# A nanobody against the helix and strand face of ExbD/TolR

The surface covered by this nanobody combined a helix, the exposed edge of a neighboring strand and the C-terminal end of the target, the biopolymer transport protein ExbD/TolR from Pseudomonadota. Every complex described here was modeled, and every binding outcome was a prediction from those models rather than a measurement.

Target sequence: MVTLVVDFDNSLTWNGQPINGEADLQAHLREIASGPEASRPEFHLQPNRLADYKTVIHVMADAQRLGVTKLVIVGQEQFADGK

Starting nanobody: QVQLQESGGGLVQAGGSLRLSCAASGRISSIILMGWYRQAPGKERELVATIRSSGKPYYADSVRGRFTIARDNAKNTVYLQMNSLNPEDTAVYYCNALARRRNTRLFEFYWGQGTQVTVSS

Residues were numbered sequentially along each chain, without an antibody numbering scheme. Each candidate was made from, and compared with, the best design so far, called the parent.

## CDR2 and its surroundings

The first candidate changed binder serine 54 to glycine, and predicted binding stayed about the same. Serine had only grazed target Asp81, and glycine grazed target Gly82 instead, so the small polar side chain had apparently contributed little. The starting design remained the parent.

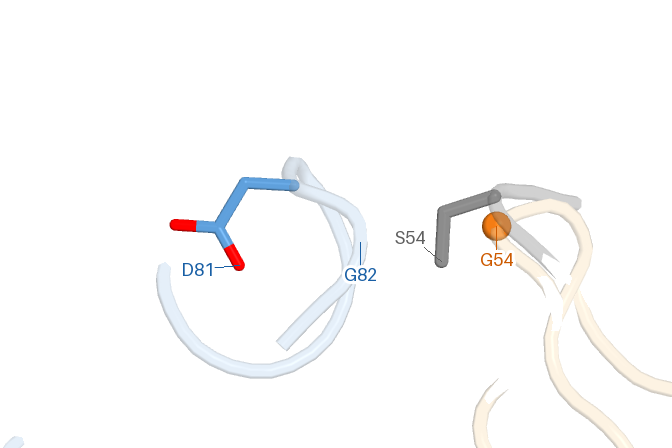
Binder serine 54 to glycine near target Asp81 and Gly82, with the old side chain in gray, the new residue in orange and target residues in blue. Dashes in these pictures mark polar contacts in a single prediction; the text counts only contacts that most of the models share.

Changing threonine 50 to isoleucine, arginine 100 to valine and phenylalanine 107 to histidine together was predicted to diminish binding sharply. Ile50 still rested on target Ile57, and Val100 brushed target Ala80, where arginine had lacked a steady partner. His107 kept phenylalanine's contacts with target Leu71 and Ile73 and added hydrogen bonding. A polar ring may have suited that nonpolar patch poorly, but no single mutation could be blamed.

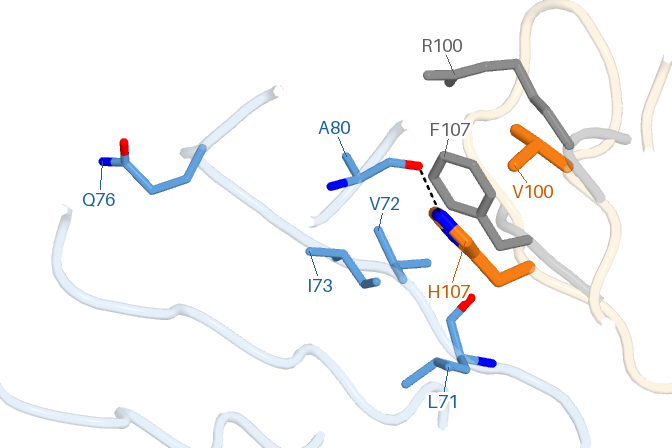
Binder phenylalanine 107 to histidine and arginine 100 to valine, with target Leu71, Ile73 and Ala80.

With arginine 52 changed to lysine, the nanobody was more likely to bind, by the model. Arginine had lain against target Tyr53 and Gln78, hydrogen-bonded to the Gln78 backbone and formed a salt bridge with target Asp81. Lysine gave up the bridge, packed against target Tyr53 and Phe79, and bonded to the backbone of target Phe79 and Gly82. Its compact charged tip plausibly fitted better among those carbonyls. This candidate became the parent.

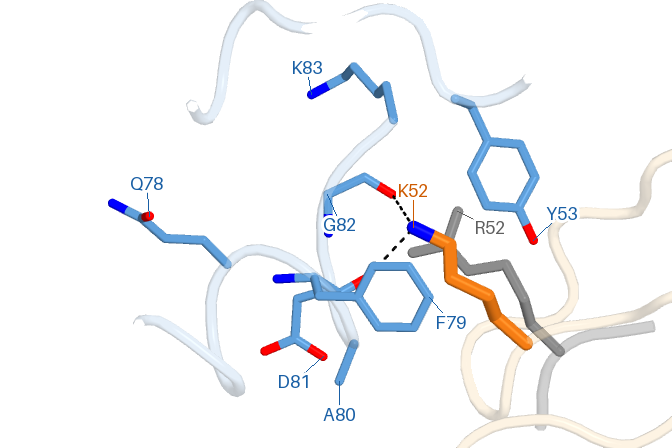
Binder arginine 52 to lysine among target Tyr53, Gln78, Phe79, Asp81 and Gly82.

## CDR3 between strand and helix

A large drop in predicted binding followed the mutation of glutamate 108 to aspartate. Glutamate had made only glancing contact with target Thr69 and Lys70, and the shorter aspartate made no lasting contact. So small a loss hardly explained the result, although aspartate's weaker preference for extended backbone may have mattered.

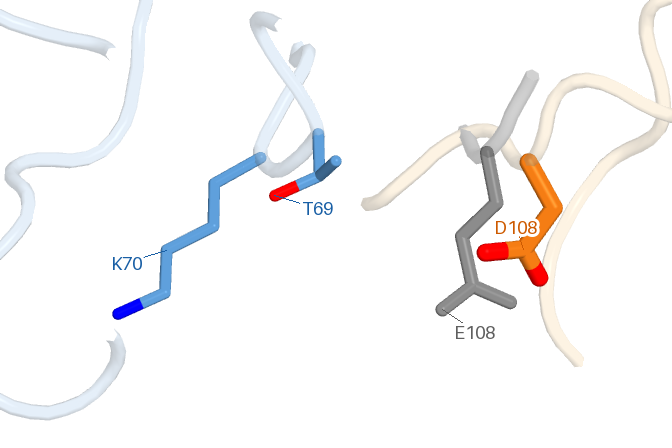
Binder glutamate 108 to aspartate beside target Thr69 and Lys70.

Phenylalanine 109 to tyrosine was predicted to diminish binding. Phenylalanine had packed against target Gln64, Thr69 and Leu71, with a backbone hydrogen bond to Thr69. Tyrosine touched only target Met60 and Leu71, suggesting that its hydroxyl, which is costly to bury without a partner, had displaced the ring.

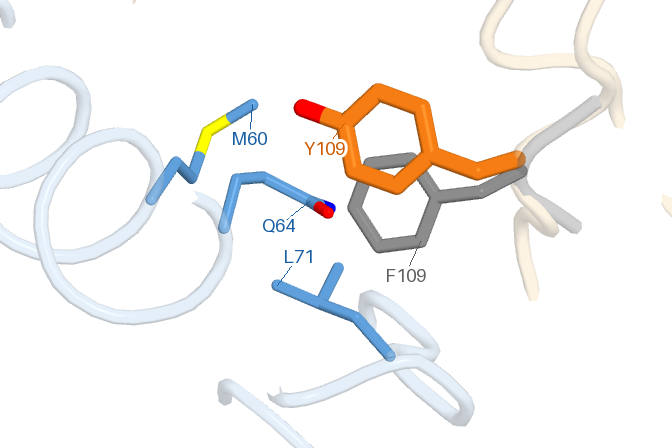
Binder phenylalanine 109 to tyrosine near target Met60, Gln64 and Leu71, with the old binder laid onto the new pose.

The next candidate combined tyrosine 58 to phenylalanine, glutamate 108 to asparagine and phenylalanine 109 to methionine, and was far less likely to bind, by the model. Phe58 held target Tyr53 and Lys54 but lost target Ile57 and, lacking a hydroxyl, the hydrogen bond to target His58. Asn108 found no steady partner, and Met109 lay against target Met60 and Gln64, away from Leu71. The whole pose shifted, and the mutations' separate effects remained unknown.

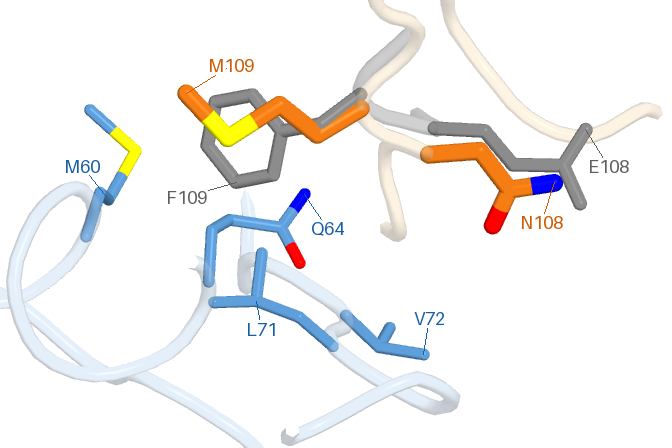
Binder phenylalanine 109 to methionine and glutamate 108 to asparagine near target Met60, Gln64 and Leu71, with the old binder laid onto the new pose.

## Around the target's helix and C-terminal end

Mutating serine 53 to glutamine diminished predicted binding. Serine had just reached target Ala80, whereas the longer glutamine settled on nothing. Some CDR3 contacts also rearranged, but no clear cause emerged.

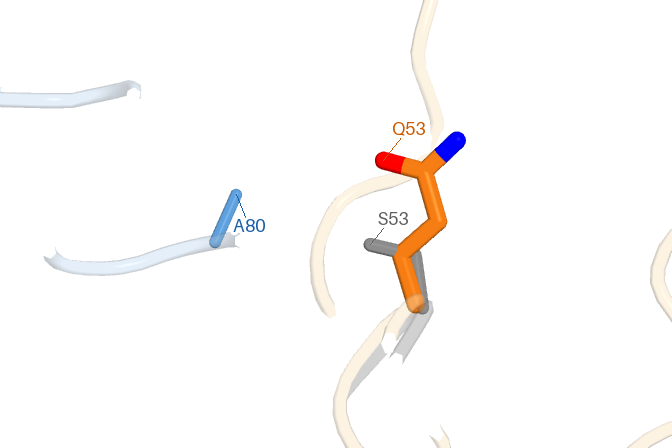
Binder serine 53 to glutamine near target Ala80.

Leucine 33 to glycine made the nanobody much less likely to bind, by the model, which found no reliable pose for it. Leucine had packed against target Ile57 on the helix. Glycine probably removed that hydrophobic support and may also have loosened CDR1.

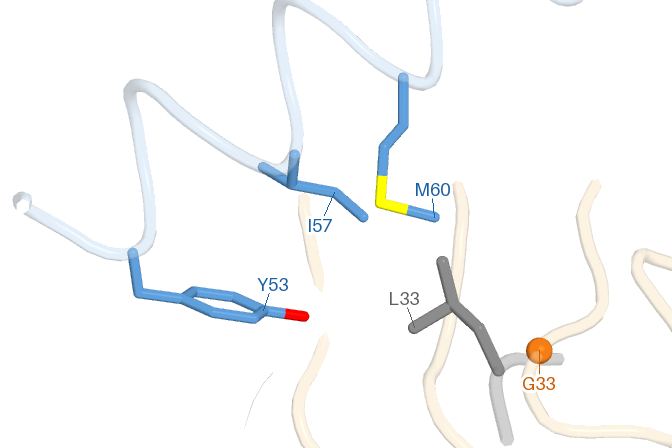
Binder leucine 33 to glycine, with target Tyr53, Ile57 and Met60.

Phenylalanine 109 to tryptophan was predicted to boost binding. The larger ring kept phenylalanine's contacts with target Gln64 and Leu71 and reached target Ala63. Like tyrosine, it lost the backbone bond to target Thr69, so that bond evidently did not decide the outcome. A broad ring spanning helix and strand, which tyrosine had not achieved at target Gln64, was the likelier advantage. This candidate became the parent.

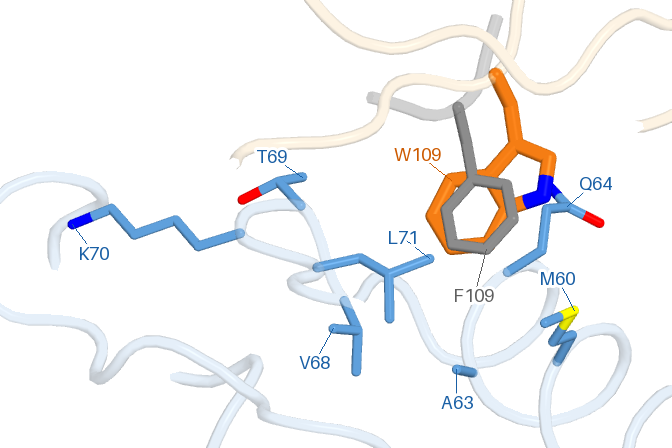
Binder phenylalanine 109 to tryptophan among target Ala63, Gln64, Thr69 and Leu71.

## Across the three CDRs

Isoleucine 32 to leucine, serine 54 to isoleucine and leucine 106 to isoleucine, made together, boosted predicted binding. Leu32 kept its predecessor's packing on target Phe79 and Ala80. Ile54 still lay against target Asp81 but lost the hydrogen bond that serine had made to the target Gly82 backbone in this parent. Ile106 kept target Lys70 and left target Glu42, while binder Trp109 gained contact with target Thr69. These modest changes singled out no mutation, and all three were carried forward.

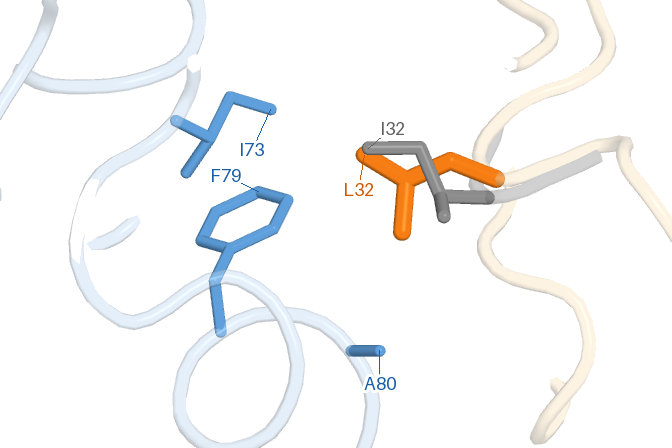
Binder isoleucine 32 to leucine beside target Ile73, Phe79 and Ala80.

When phenylalanine 107 was changed to leucine, the candidate was less likely to bind, by the model. Leucine preserved the backbone hydrogen bond to target Leu71 and the packing on target Leu71 and Ile73. It no longer reached target Gln76, which suggested that the ring's extra surface was useful.

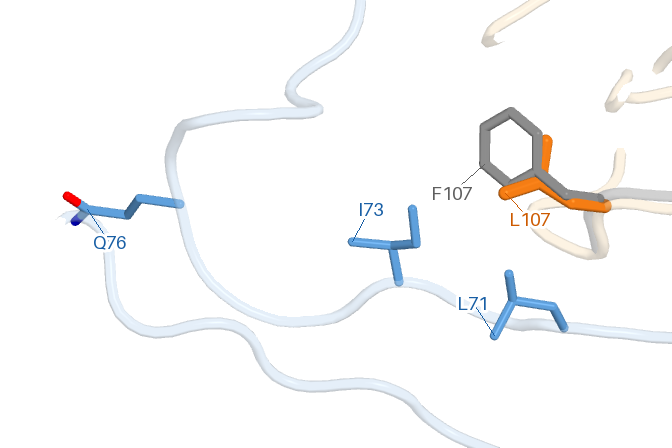
Binder phenylalanine 107 to leucine, with target Leu71, Ile73 and Gln76.

Isoleucine 54 to valine left predicted binding essentially unchanged. Packing on target Asp81 gave way to light contact with target Ala80 and Gly82. As with glycine earlier, the position seemed tolerant, and the parent kept Ile54.

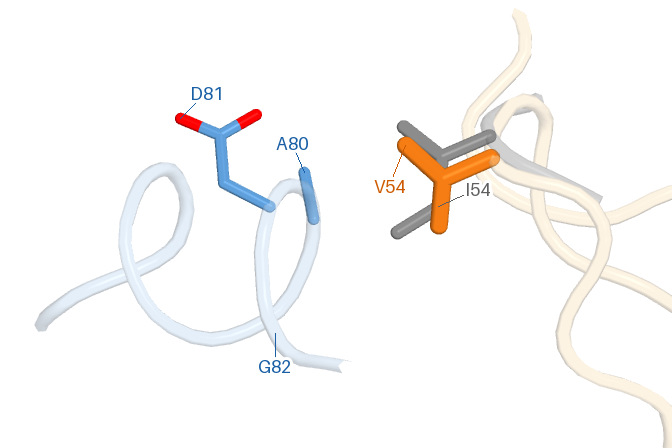
Binder isoleucine 54 to valine near target Ala80, Asp81 and Gly82.

The model predicted that tyrosine 58 to lysine would greatly diminish binding, and it could not place this candidate with confidence. Tyrosine had covered target Tyr53, Lys54 and Ile57. Lysine offered no flat ring for that surface and would have brought a positive charge near target Lys54, either of which could have accounted for the loss.

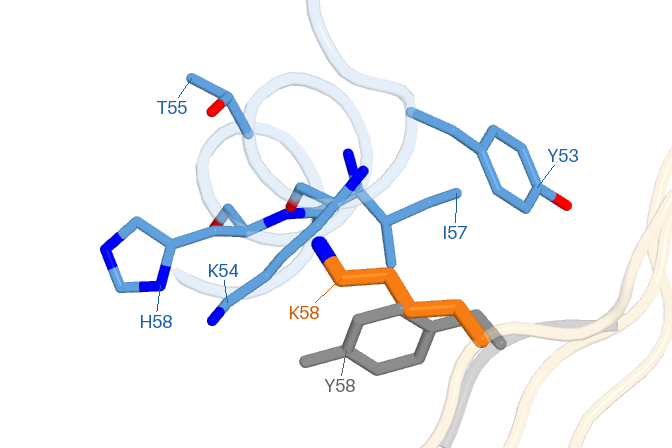
Binder tyrosine 58 to lysine near target Tyr53, Lys54 and Ile57, with the variant laid onto the earlier design's pose.

After arginine 101 was changed to lysine, the nanobody was about as likely to bind as before, by the model. Arginine had sat near the like-charged target Lys70, while lysine made no steady contact. Any repulsion had presumably been mild, and Arg101 stayed.

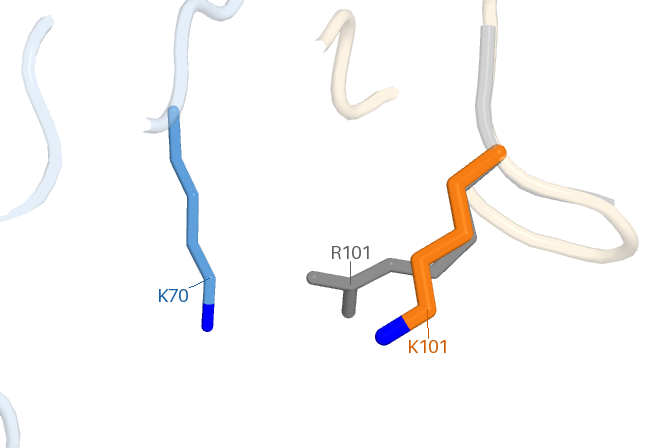
Binder arginine 101 to lysine near target Lys70.

Phenylalanine 107 to valine was predicted to diminish binding. Like leucine, valine kept the backbone bond and the packing on target Leu71 and Ile73 but fell short of target Gln76. Binder Leu32 also lost target Phe79 and Ala80, hinting that the ring had helped organize neighboring contacts.

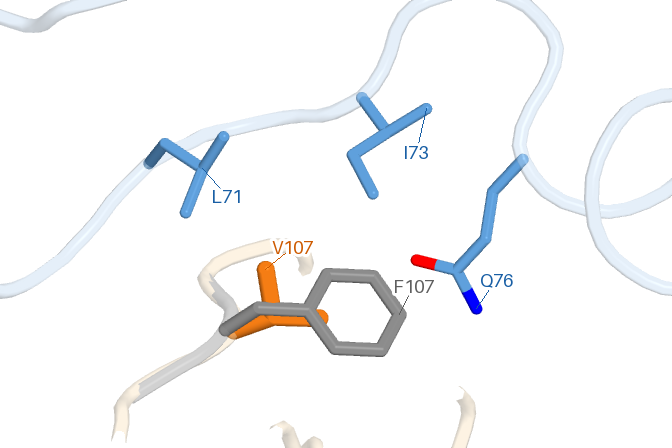
Binder phenylalanine 107 to valine, with target Leu71, Ile73 and Gln76.

Combining leucine 32 to serine, proline 57 to glycine and arginine 105 to glutamine steeply diminished predicted binding. Ser32 kept target Ala80 but lost target Phe79, and Gly57 gave up proline's faint contact with target Tyr53. Gln105 traded packing on target Val72 for a backbone hydrogen bond to target Ile73. Lost hydrophobic surface and a more flexible CDR2 were both plausible causes, but they could not be separated.

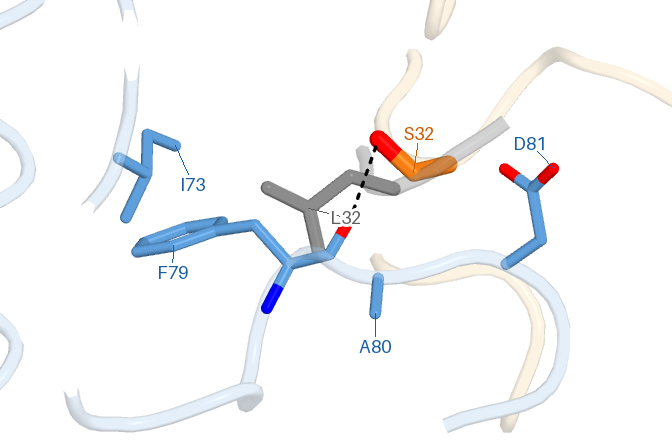
Binder leucine 32 to serine beside target Ile73, Phe79 and Ala80.

## The whole interface

The best design carried isoleucine 32 to leucine, arginine 52 to lysine, serine 54 to isoleucine, leucine 106 to isoleucine and phenylalanine 109 to tryptophan. By the model, it was far more likely to bind than the starting nanobody, and its interface was predicted with confidence.

Final nanobody: QVQLQESGGGLVQAGGSLRLSCAASGRISSILLMGWYRQAPGKERELVATIKSIGKPYYADSVRGRFTIARDNAKNTVYLQMNSLNPEDTAVYYCNALARRRNTRIFEWYWGQGTQVTVSS

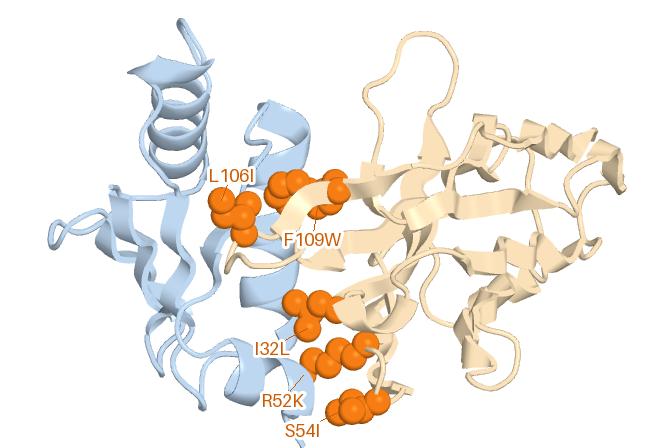
The final complex, with the target in pale blue, the binder in pale orange and side chains that differ from the start as orange spheres.

The predictions favored aromatic side chains at three binder positions: Tyr58 against the target's helix, Phe107 along the strand at target Leu71 and Ile73, and Trp109 between target Gln64 and Leu71. They also favored hydrophobic Leu33 on target Ile57, and Lys52 bonding to the target's C-terminal backbone. Leu32 covered target Phe79, though its contribution was never isolated. Binder position 54 tolerated several side chains, and position 101 accepted either arginine or lysine.

The modeled results argued against glycine at binder position 33, glutamine at 53, lysine at 58, smaller aliphatic residues at 107, aspartate at 108 and tyrosine at 109. Overall, they appeared to favor well-fitted nonpolar packing over the preservation of any particular salt bridge or hydrogen bond.